Editing an antibody Fv against a UBA domain-containing protein

The target is a UBA domain-containing protein from Pentapetalae: MSRQTSPGSSGDPIADKYITSGLNRDAVPLAVANFGDNPTKVREFADHYTRLRDMGFSSNAVGEALLMFDNDTEKALAYLLNNSS

The starting Fv, with heavy (HC) and light (LC) chains each numbered sequentially: VH: EVQLQESGPSLVKPSQTLSLTCSVTGDSVTSNFWSWIRKFPGNKLEYMGYINIKGDASYHPSLKSRISITRDTSKNQHYLQLSSVTTEDTATYYCANLRYFYWGEGTLVTVSA VL: DIVLTQSPATLSVTPGDSVSLSCRASQSVSKFLHWYQQKSHESPRLLIKYTSTLLSGIPSRFSGSGSGTDFTLSINSVETEDFGMYFCQQDMRIISTFGGGTKLEIK

Folding the sequences together gives this model.
């Protein structure tokens, strides 16, 4: 389940790089898994993810919607609003 | 279609609490996030804060000590409270839904002794 | 805070002129830049969302372009109904900021 909680400990060094740079800790692993070590795509995904999370949608729903619509925040939001109730 | 209407007193004395209501029609207050924005004399706009679909509010840091945004799901309304007002809080206050990019009509609140 | 600087502050034109309004961000806002029109005694009206997406019902003479830090609202052949205030807004986060506005007025 939980593997590691130590600061700077091993895990995914690519994800740790982006998290250390200030990107959303919950978004980065998902972004790296789907886009690899691509700074532009990882940052865009993390920003879109955080924005939708701030609106109140769950972590799983946001991640799923953004991946379903290729990181298109407008389509992801429309989907989330239609399926959040 | 969503419609937003602000209501509340147009005159508030310094040091009092400014209280405004936004009435929402055409959507549920729990189905979206809802914003408060104000326009000062001289046309400067300031985003004050919002309440999200879970009912959690977030505020501009400059207002955090004196602002409260809440909602009442049974009345389909959300509210702005701004405490300890001064004449610098004189502005037109708007509620807005920025998913639809709709703004209410706005209500001018003057803070004057 | 991300500062949005709009220029010029006032733009005086004759109907039929084509104009460009500038909005410059102090740091990148990606595509999260929106343009509003506000006429006297009215609420802001959204013209363009996400840099370049023209809203339904907005005349095609309006267009938006740019990315990152430099954004432009263009009006081809200004009509008398276009005079008023224009604001840009960035919402990279939901708590956002606005530009100071450009007043488009008749020469």
């Amino acid at each position: 389940m939980s593997r590691q909680t130590s600061p700077g400990s091993s895990g995914d060094p690519i994800a740790d790089k982006y998290i250390t740079s200030g990107l959303n800790r919950d978004a980065v692993p998902l972004a790296v898994a789907n886009f690899g070590d691509n700074p532009t795509k990882v940052r865009e995904f993390a920003d879109h993810y955080t924005r939708l999370r701030d609106m109140g949608f769950s972590s799983n729903a946001v991640g799923e919607a953004l991946l379903m619509f290729d990181n298109d925040t407008e389509k992801a939001l429309a989907y989330l609003l239609n399926n959040s109730s | 279609e969503v419609q937003l209407q602000e209501s509340g007193p147009s005159l508030v004395k310094p040091s009092q609490t400014l209280s405004l209501t936004c009435s929402v029609t055409g959507d549920s207050v729990t189905s979206n996030f809802w914003s408060w924005i104000r326009k000062f004399p001289g046309n400067k706009l300031e985003y004050m804060g919002y309440i999200n679909i879970k009912g959690d509010a977030s505020y501009h840091p400059s207002l955090k000590s004196r602002i409260s945004i809440t909602r009442d799901t049974s009345k389909n309304q959300h509210y702005l409270q701004l405490s300890s007002v001064t004449t610098e809080d004189t502005a037109t206050y708007y509620c807005a839904n920025l998913r639809y990019f709709y703004w209410g009509e706005g209500t001018l609140v003057t803070v004057s002794a | 805070d991300i500062v949005l600087t709009q220029s010029p502050a006032t733009l005086s034109v004759t109907p039929g002129d084509s104009v460009s309004l500038s909005c410059r961000a102090s740091q990148s806002v990606s595509k999260f830049l929106h343009w509003y029109q506000q006429k006297s005694h009215e609420s802001p009206r959204l013209l363009i969302k996400y840099t370049s997406t023209l809203l339904s019902g907005i005349p095609s003479r309006f267009s938006g372009s740019g990315s990152g830090t430099d954004f432009t609202l263009s009006i081809n052949s200004v009509e008398t109904e276009d005079f008023g205030m224009y604001f840009c807004q960035q919402d990279m986060r939901i708590i956002s900021t606005f530009g100071g506005g450009t007043k488009l007025e008749i020469k």

All structures and binding outcomes here are computed predictions, untested by experiment.

Round 1. LC I94, in CDR-L3, rests against target D54 and M55. Would the LC I94G variant outcompete the starting design for the target?

Prediction: No, plausibly it would lose. No reliable binding pose emerges, perhaps because glycine leaves no side chain to cover target M55.

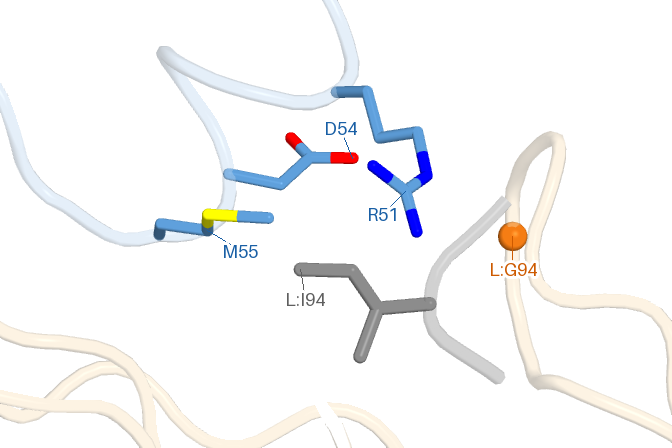
LC I94G on the earlier pose near target R51, D54 and M55, with the old side chain gray, the new orange and target residues blue. In every panel, a dashed line is a polar contact in that particular model; the text follows the consensus of the predictions, so the two can differ.

Round 2. HC I53, in CDR-H2, touches target G56 and F57 and shares a backbone hydrogen bond with M55. Does the HC I53L variant still hold onto the target as well as before?

Prediction: No, it holds on less well. Its placement becomes uncertain; leucine's different branching may fit poorly here.

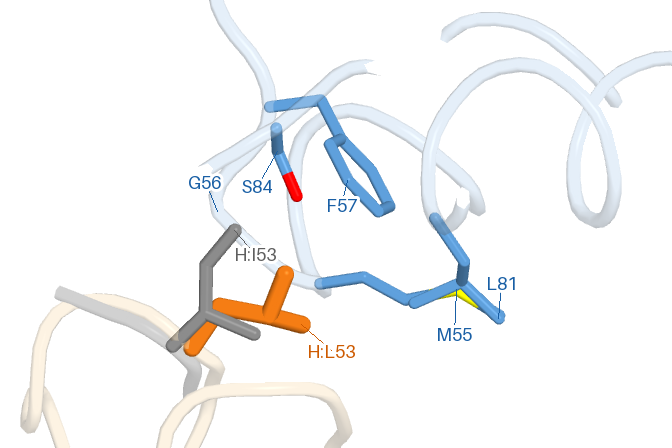
HC I53L with target M55, G56 and F57.

Round 3. HC Y100, in CDR-H3, has no consistent contact with the target. Does HC Y100F weaken or strengthen binding?

Prediction: Strengthens, greatly, making this the running best. The pose shifts, and F100 lies against target E74, L77, A78 and L81. Shedding the hydroxyl probably lets the ring settle on this largely nonpolar helical patch. LC S30 gains a hydrogen bond to target D47, while HC Y50 and N52 lose theirs to the target D54 backbone.

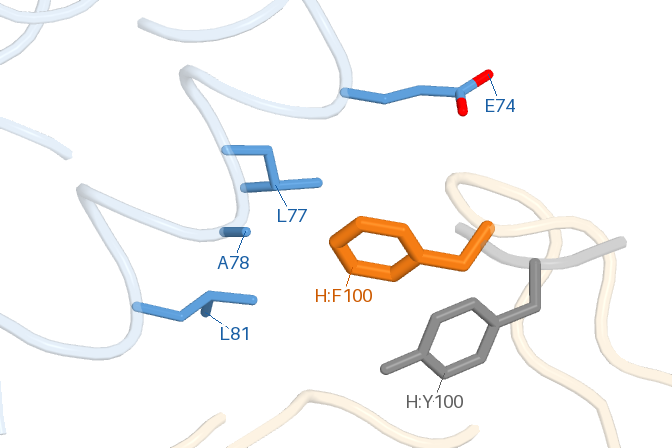
HC Y100F with target E74, L77, A78 and L81, the old binder overlaid on the new pose.

Round 4. HC F33, in CDR-H1, leans on target M55. Does HC F33Q strengthen binding to the target?

Prediction: No, binding gets much weaker. No dependable pose is found. A polar amide is likely a poor substitute for an aromatic ring against methionine.

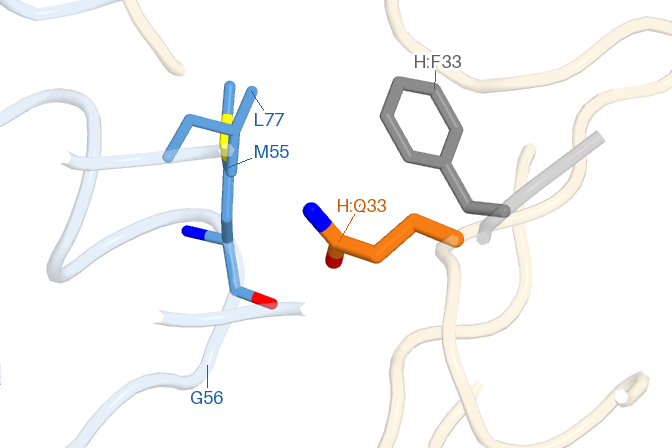
HC F33Q with target M55, G56 and L77.

Round 5. LC M92, in CDR-L3, only grazes target R51. Does LC M92Y weaken binding?

Prediction: No, binding looks unaffected, and the edit is not kept. Tyrosine brushes target D47, T50 and R51, apparently too lightly to matter.

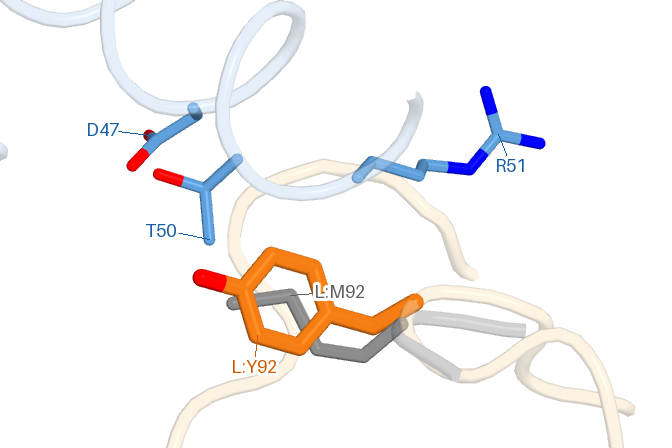
LC M92Y with target D47, T50 and R51.

Round 6. In the shifted pose, HC I53 sits against target S84. Would the HC I53N variant outcompete the running best?

Prediction: Yes, plausibly it would, and it is carried forward. Asparagine contacts target L81 and hydrogen-bonds to S84, suggesting that a small polar group suits this spot where helix meets loop. HC F33 also reaches target F57 and L81, and LC K31 bonds to target H48, though LC R93 loses a salt bridge to target D54.

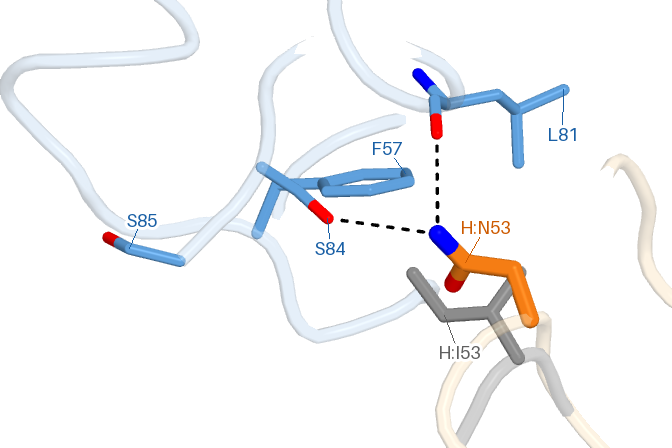
HC I53N with target F57, L81, S84 and S85.

Round 7. LC Y50, in CDR-L2, lies against target E74 and hydrogen-bonds to it. Does the LC Y50R variant hold on as well as before?

Prediction: No, it holds on far less well. Arginine forms a salt bridge with target E74, but LC K31 loses contact with target H48. Another positive charge beside LC K49 may not make up for the ring's fit.

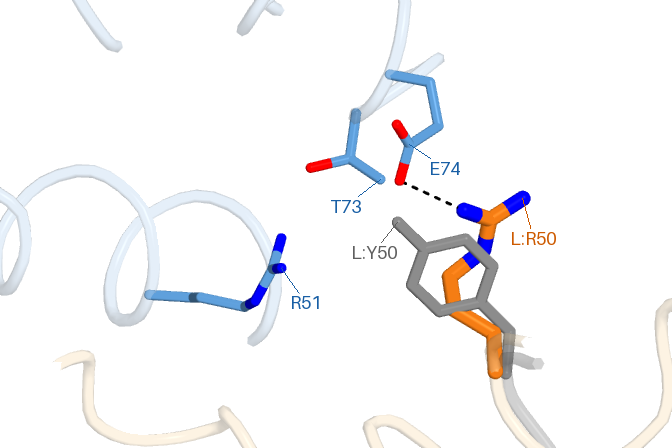
LC Y50R with target R51, T73 and E74.

Round 8. LC K49, a framework residue, forms a salt bridge with target E74. Does LC K49N weaken or strengthen binding?

Prediction: Weakens, sharply. The shorter, neutral asparagine scarcely reaches target E74, which pairs with HC R99 instead, and HC N53 slips off target L81. Lysine's reach and charge probably help align the interface.

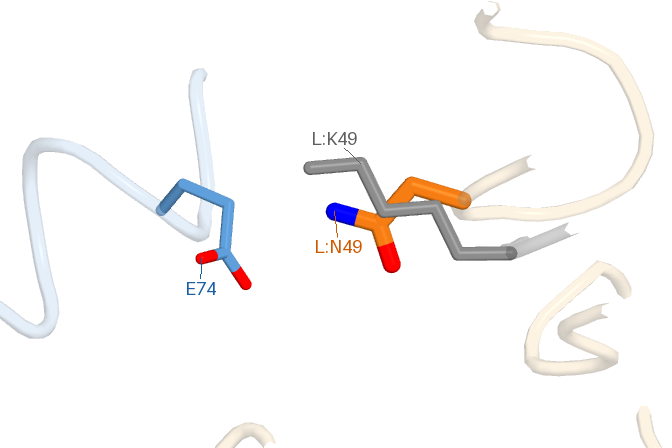
LC K49N with target E74.

Round 9. HC S31, in CDR-H1, grazes target L81. LC F32, in CDR-L1, contacts target D47, H48 and R51, and LC D91, in CDR-L3, holds that arginine by a salt bridge and a backbone hydrogen bond. Does HC S31I with LC F32L/D91E strengthen binding?

Prediction: No, binding gets much weaker. The variant has no clear placement. Disturbing two partners of target R51 is a possible cause, but no single edit can be blamed.

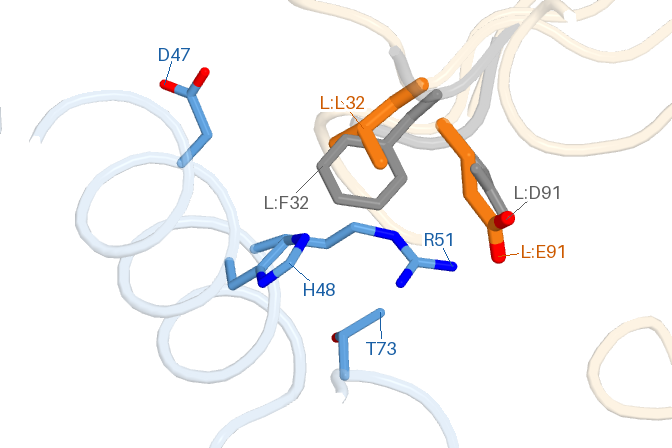
LC F32L/D91E on the earlier pose, with target D47, H48 and R51.

Round 10. LC R93, in CDR-L3, now only skims target D54. Does LC R93M weaken binding?

Prediction: Yes, severely. No convincing pose remains. So faint a contact does not explain this, although the positive charge may matter near the target's aspartate.

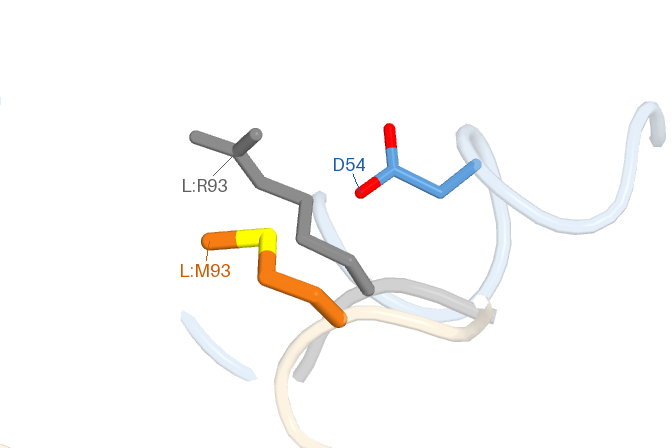
LC R93M with target D54.

Round 11. HC L98, in CDR-H3, makes no lasting target contact. Would the HC L98E variant outcompete the running best?

Prediction: Plausibly not; they look evenly matched, so leucine stays. Glutamate does not engage the target either, which probably explains the tolerance.

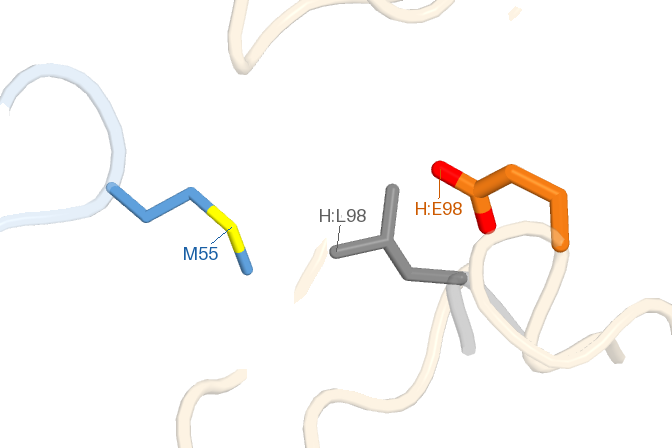
HC L98E with target M55.

Round 12. LC D91 grips target R51 through both its charge and its backbone. Does the LC D91V variant still hold on as well?

Prediction: No, it holds on much less well. Its pose is uncertain. Valine cannot pair with arginine, so the salt bridge is likely an anchor.

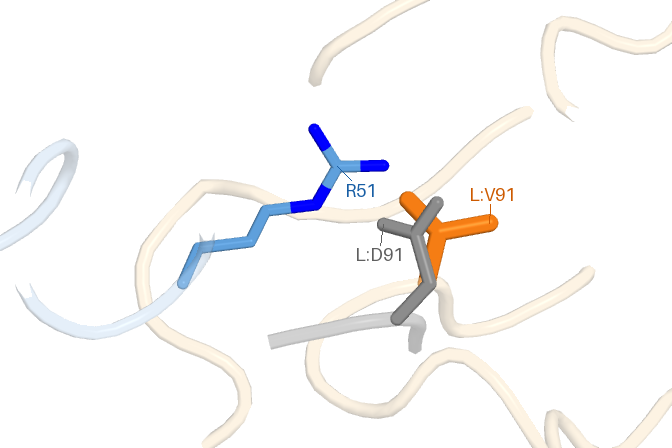
LC D91V with target R51.

Round 13. LC K49 and D91 pair with target E74 and R51 respectively, while LC I94 touches target D54 and M55, its backbone bonding to D54. Does LC K49Y/D91L/I94S weaken or strengthen binding?

Prediction: Weakens, greatly. The Fv docks differently, with LC L91 on target M68, LC Y49 brushing that region and LC S94 skimming target N83. Removing two salt bridges may release the earlier pose, though the edits' effects cannot be separated.

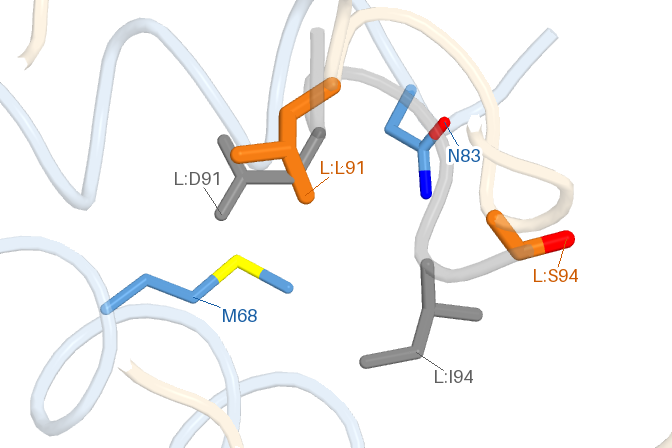
LC D91L/I94S with target M68 and N83, the old binder overlaid on the new pose.

Round 14. LC I94 lays a nonpolar side chain against target D54 and M55. Does LC I94R strengthen binding?

Prediction: No, binding gets far weaker. Arginine keeps the backbone hydrogen bond to target D54 and adds another, but the packing on both residues goes, and HC R99 leaves target L77. Nonpolar contact seems worth more here than an extra hydrogen bond.

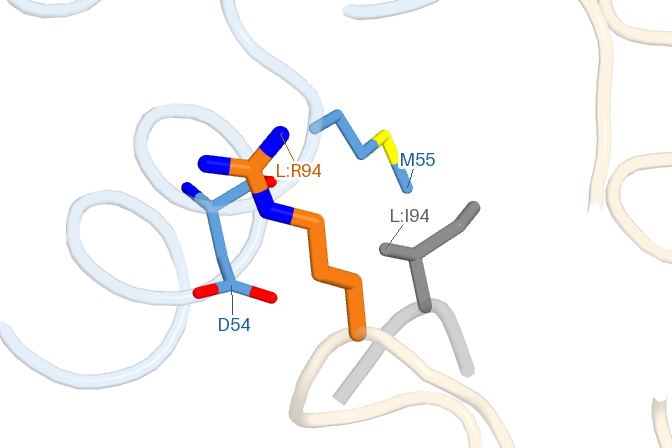
LC I94R with target D54 and M55.

Round 15. LC K49 offers its positive charge to target E74. Does LC K49M weaken binding?

Prediction: Yes, by a wide margin. Methionine still touches target E74, but the salt bridge again passes to HC R99. Since methionine is close to lysine in length, charge is probably what is missing.

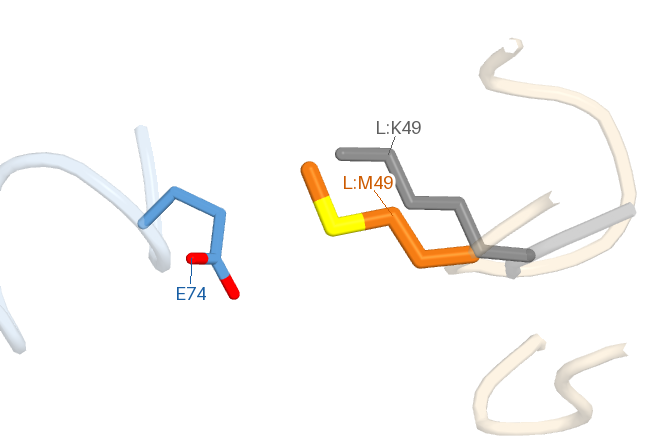
LC K49M with target E74.

Round 16. LC R93 has just a glancing contact with target D54. Would the LC R93G variant outcompete the running best?

Prediction: No, plausibly it would lose heavily. No trustworthy pose appears, and the contacts again offer little explanation. Glycine might loosen the loop, but loss of charge is what it shares with the methionine variant.

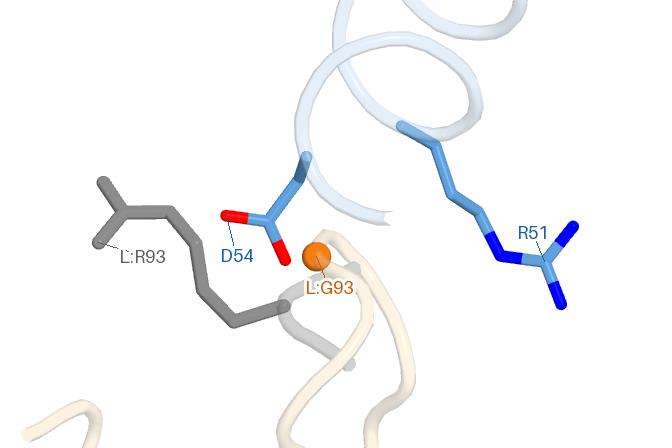
LC R93G on the earlier pose, with target R51 and D54.

Round 17. HC S31 grazes target L81, HC R99 in CDR-H3 rests on target L77, and LC I94 contacts target D54 and M55. With HC S31A/R99Q and LC I94V, does the Fv hold on as well as before?

Prediction: Yes, and even better, so it becomes the running best. HC A31 still grazes target L81, and HC Q99 touches target M55 as well as L77. LC V94 retains target M55 and the backbone bond to D54, while LC K31 loses its bond to target H48. Less charge beside the nonpolar patch may help, but the credit belongs to the set.

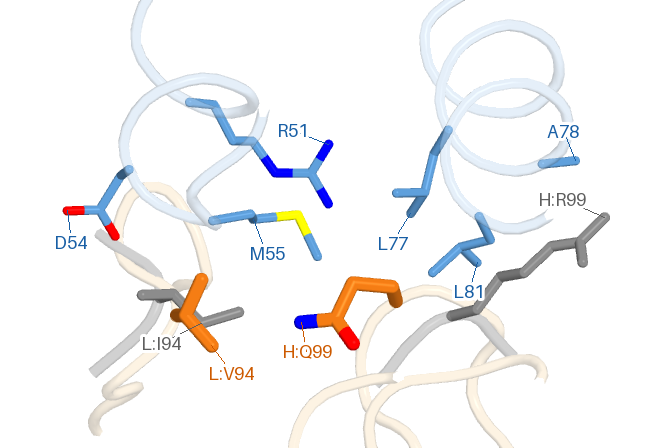
HC R99Q and LC I94V with target D54, M55 and L77.

Round 18. HC A31 skims target L81, and HC F33 nestles against target M55, F57 and L81. HC K54, in CDR-H2, touches target S85 and hydrogen-bonds to the S84 backbone. Does HC A31I/F33Y/K54R weaken or strengthen binding?

Prediction: Weakens, drastically. The Fv cannot be placed reliably. Added bulk, or a hydroxyl in the nonpolar patch, could be responsible, but no edit is tested alone.

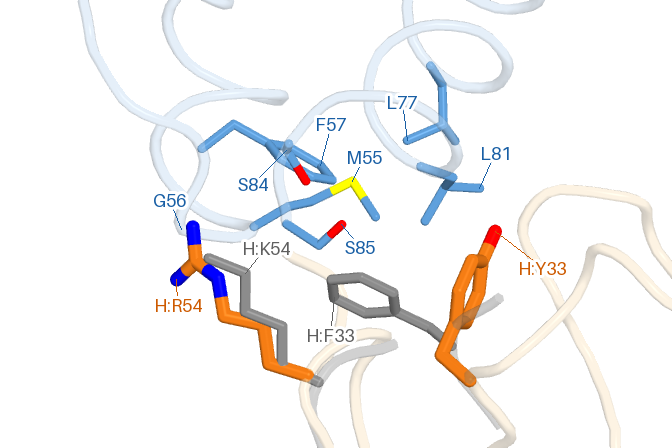
HC F33Y/K54R on the earlier pose, with target M55, F57, L81, S84 and S85.

The overall best comes from round 17. It carries HC S31A/I53N/R99Q/Y100F and LC I94V, has a confidently modelled interface, and is predicted to bind far better than the start.

Its sequence: VH: EVQLQESGPSLVKPSQTLSLTCSVTGDSVTANFWSWIRKFPGNKLEYMGYINNKGDASYHPSLKSRISITRDTSKNQHYLQLSSVTTEDTATYYCANLQFFYWGEGTLVTVSA VL: DIVLTQSPATLSVTPGDSVSLSCRASQSVSKFLHWYQQKSHESPRLLIKYTSTLLSGIPSRFSGSGSGTDFTLSINSVETEDFGMYFCQQDMRVISTFGGGTKLEIK

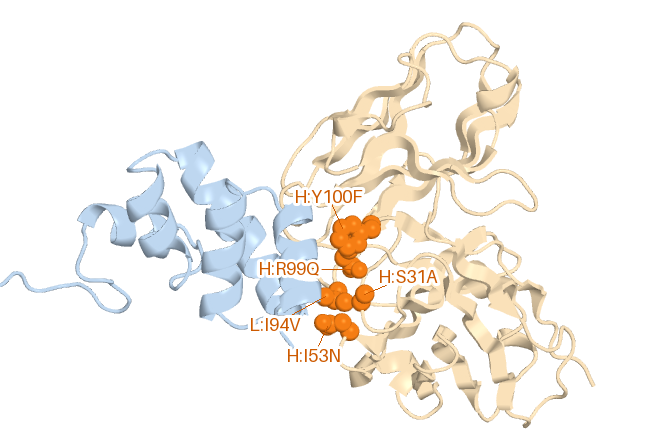
The final complex, with the target pale blue, the binder pale orange and side chains that differ from the start as orange spheres.

For this target, the predictions favor phenylalanines at HC 33 and 100 to cover the nonpolar surface of target M55, F57, L77, A78 and L81. Around them they favor a small polar asparagine at HC 53 and a branched nonpolar residue, isoleucine or valine, at LC 94. Alanine at HC 31 and glutamine at HC 99 are supported only together with that valine.

They also favor keeping specific polar partners: LC D91 for target R51, and LC K49 and Y50 for target E74. LC R93 appears worth keeping despite its slight contact, whereas LC 92 and HC 98 each tolerate the one edit tried. The changes to avoid, by these predictions, are neutralizing LC 49, 91 or 93, making either HC phenylalanine more polar, stripping the side chain from LC 94, and putting arginine at LC 50 or 94, even when it adds a salt bridge or hydrogen bond.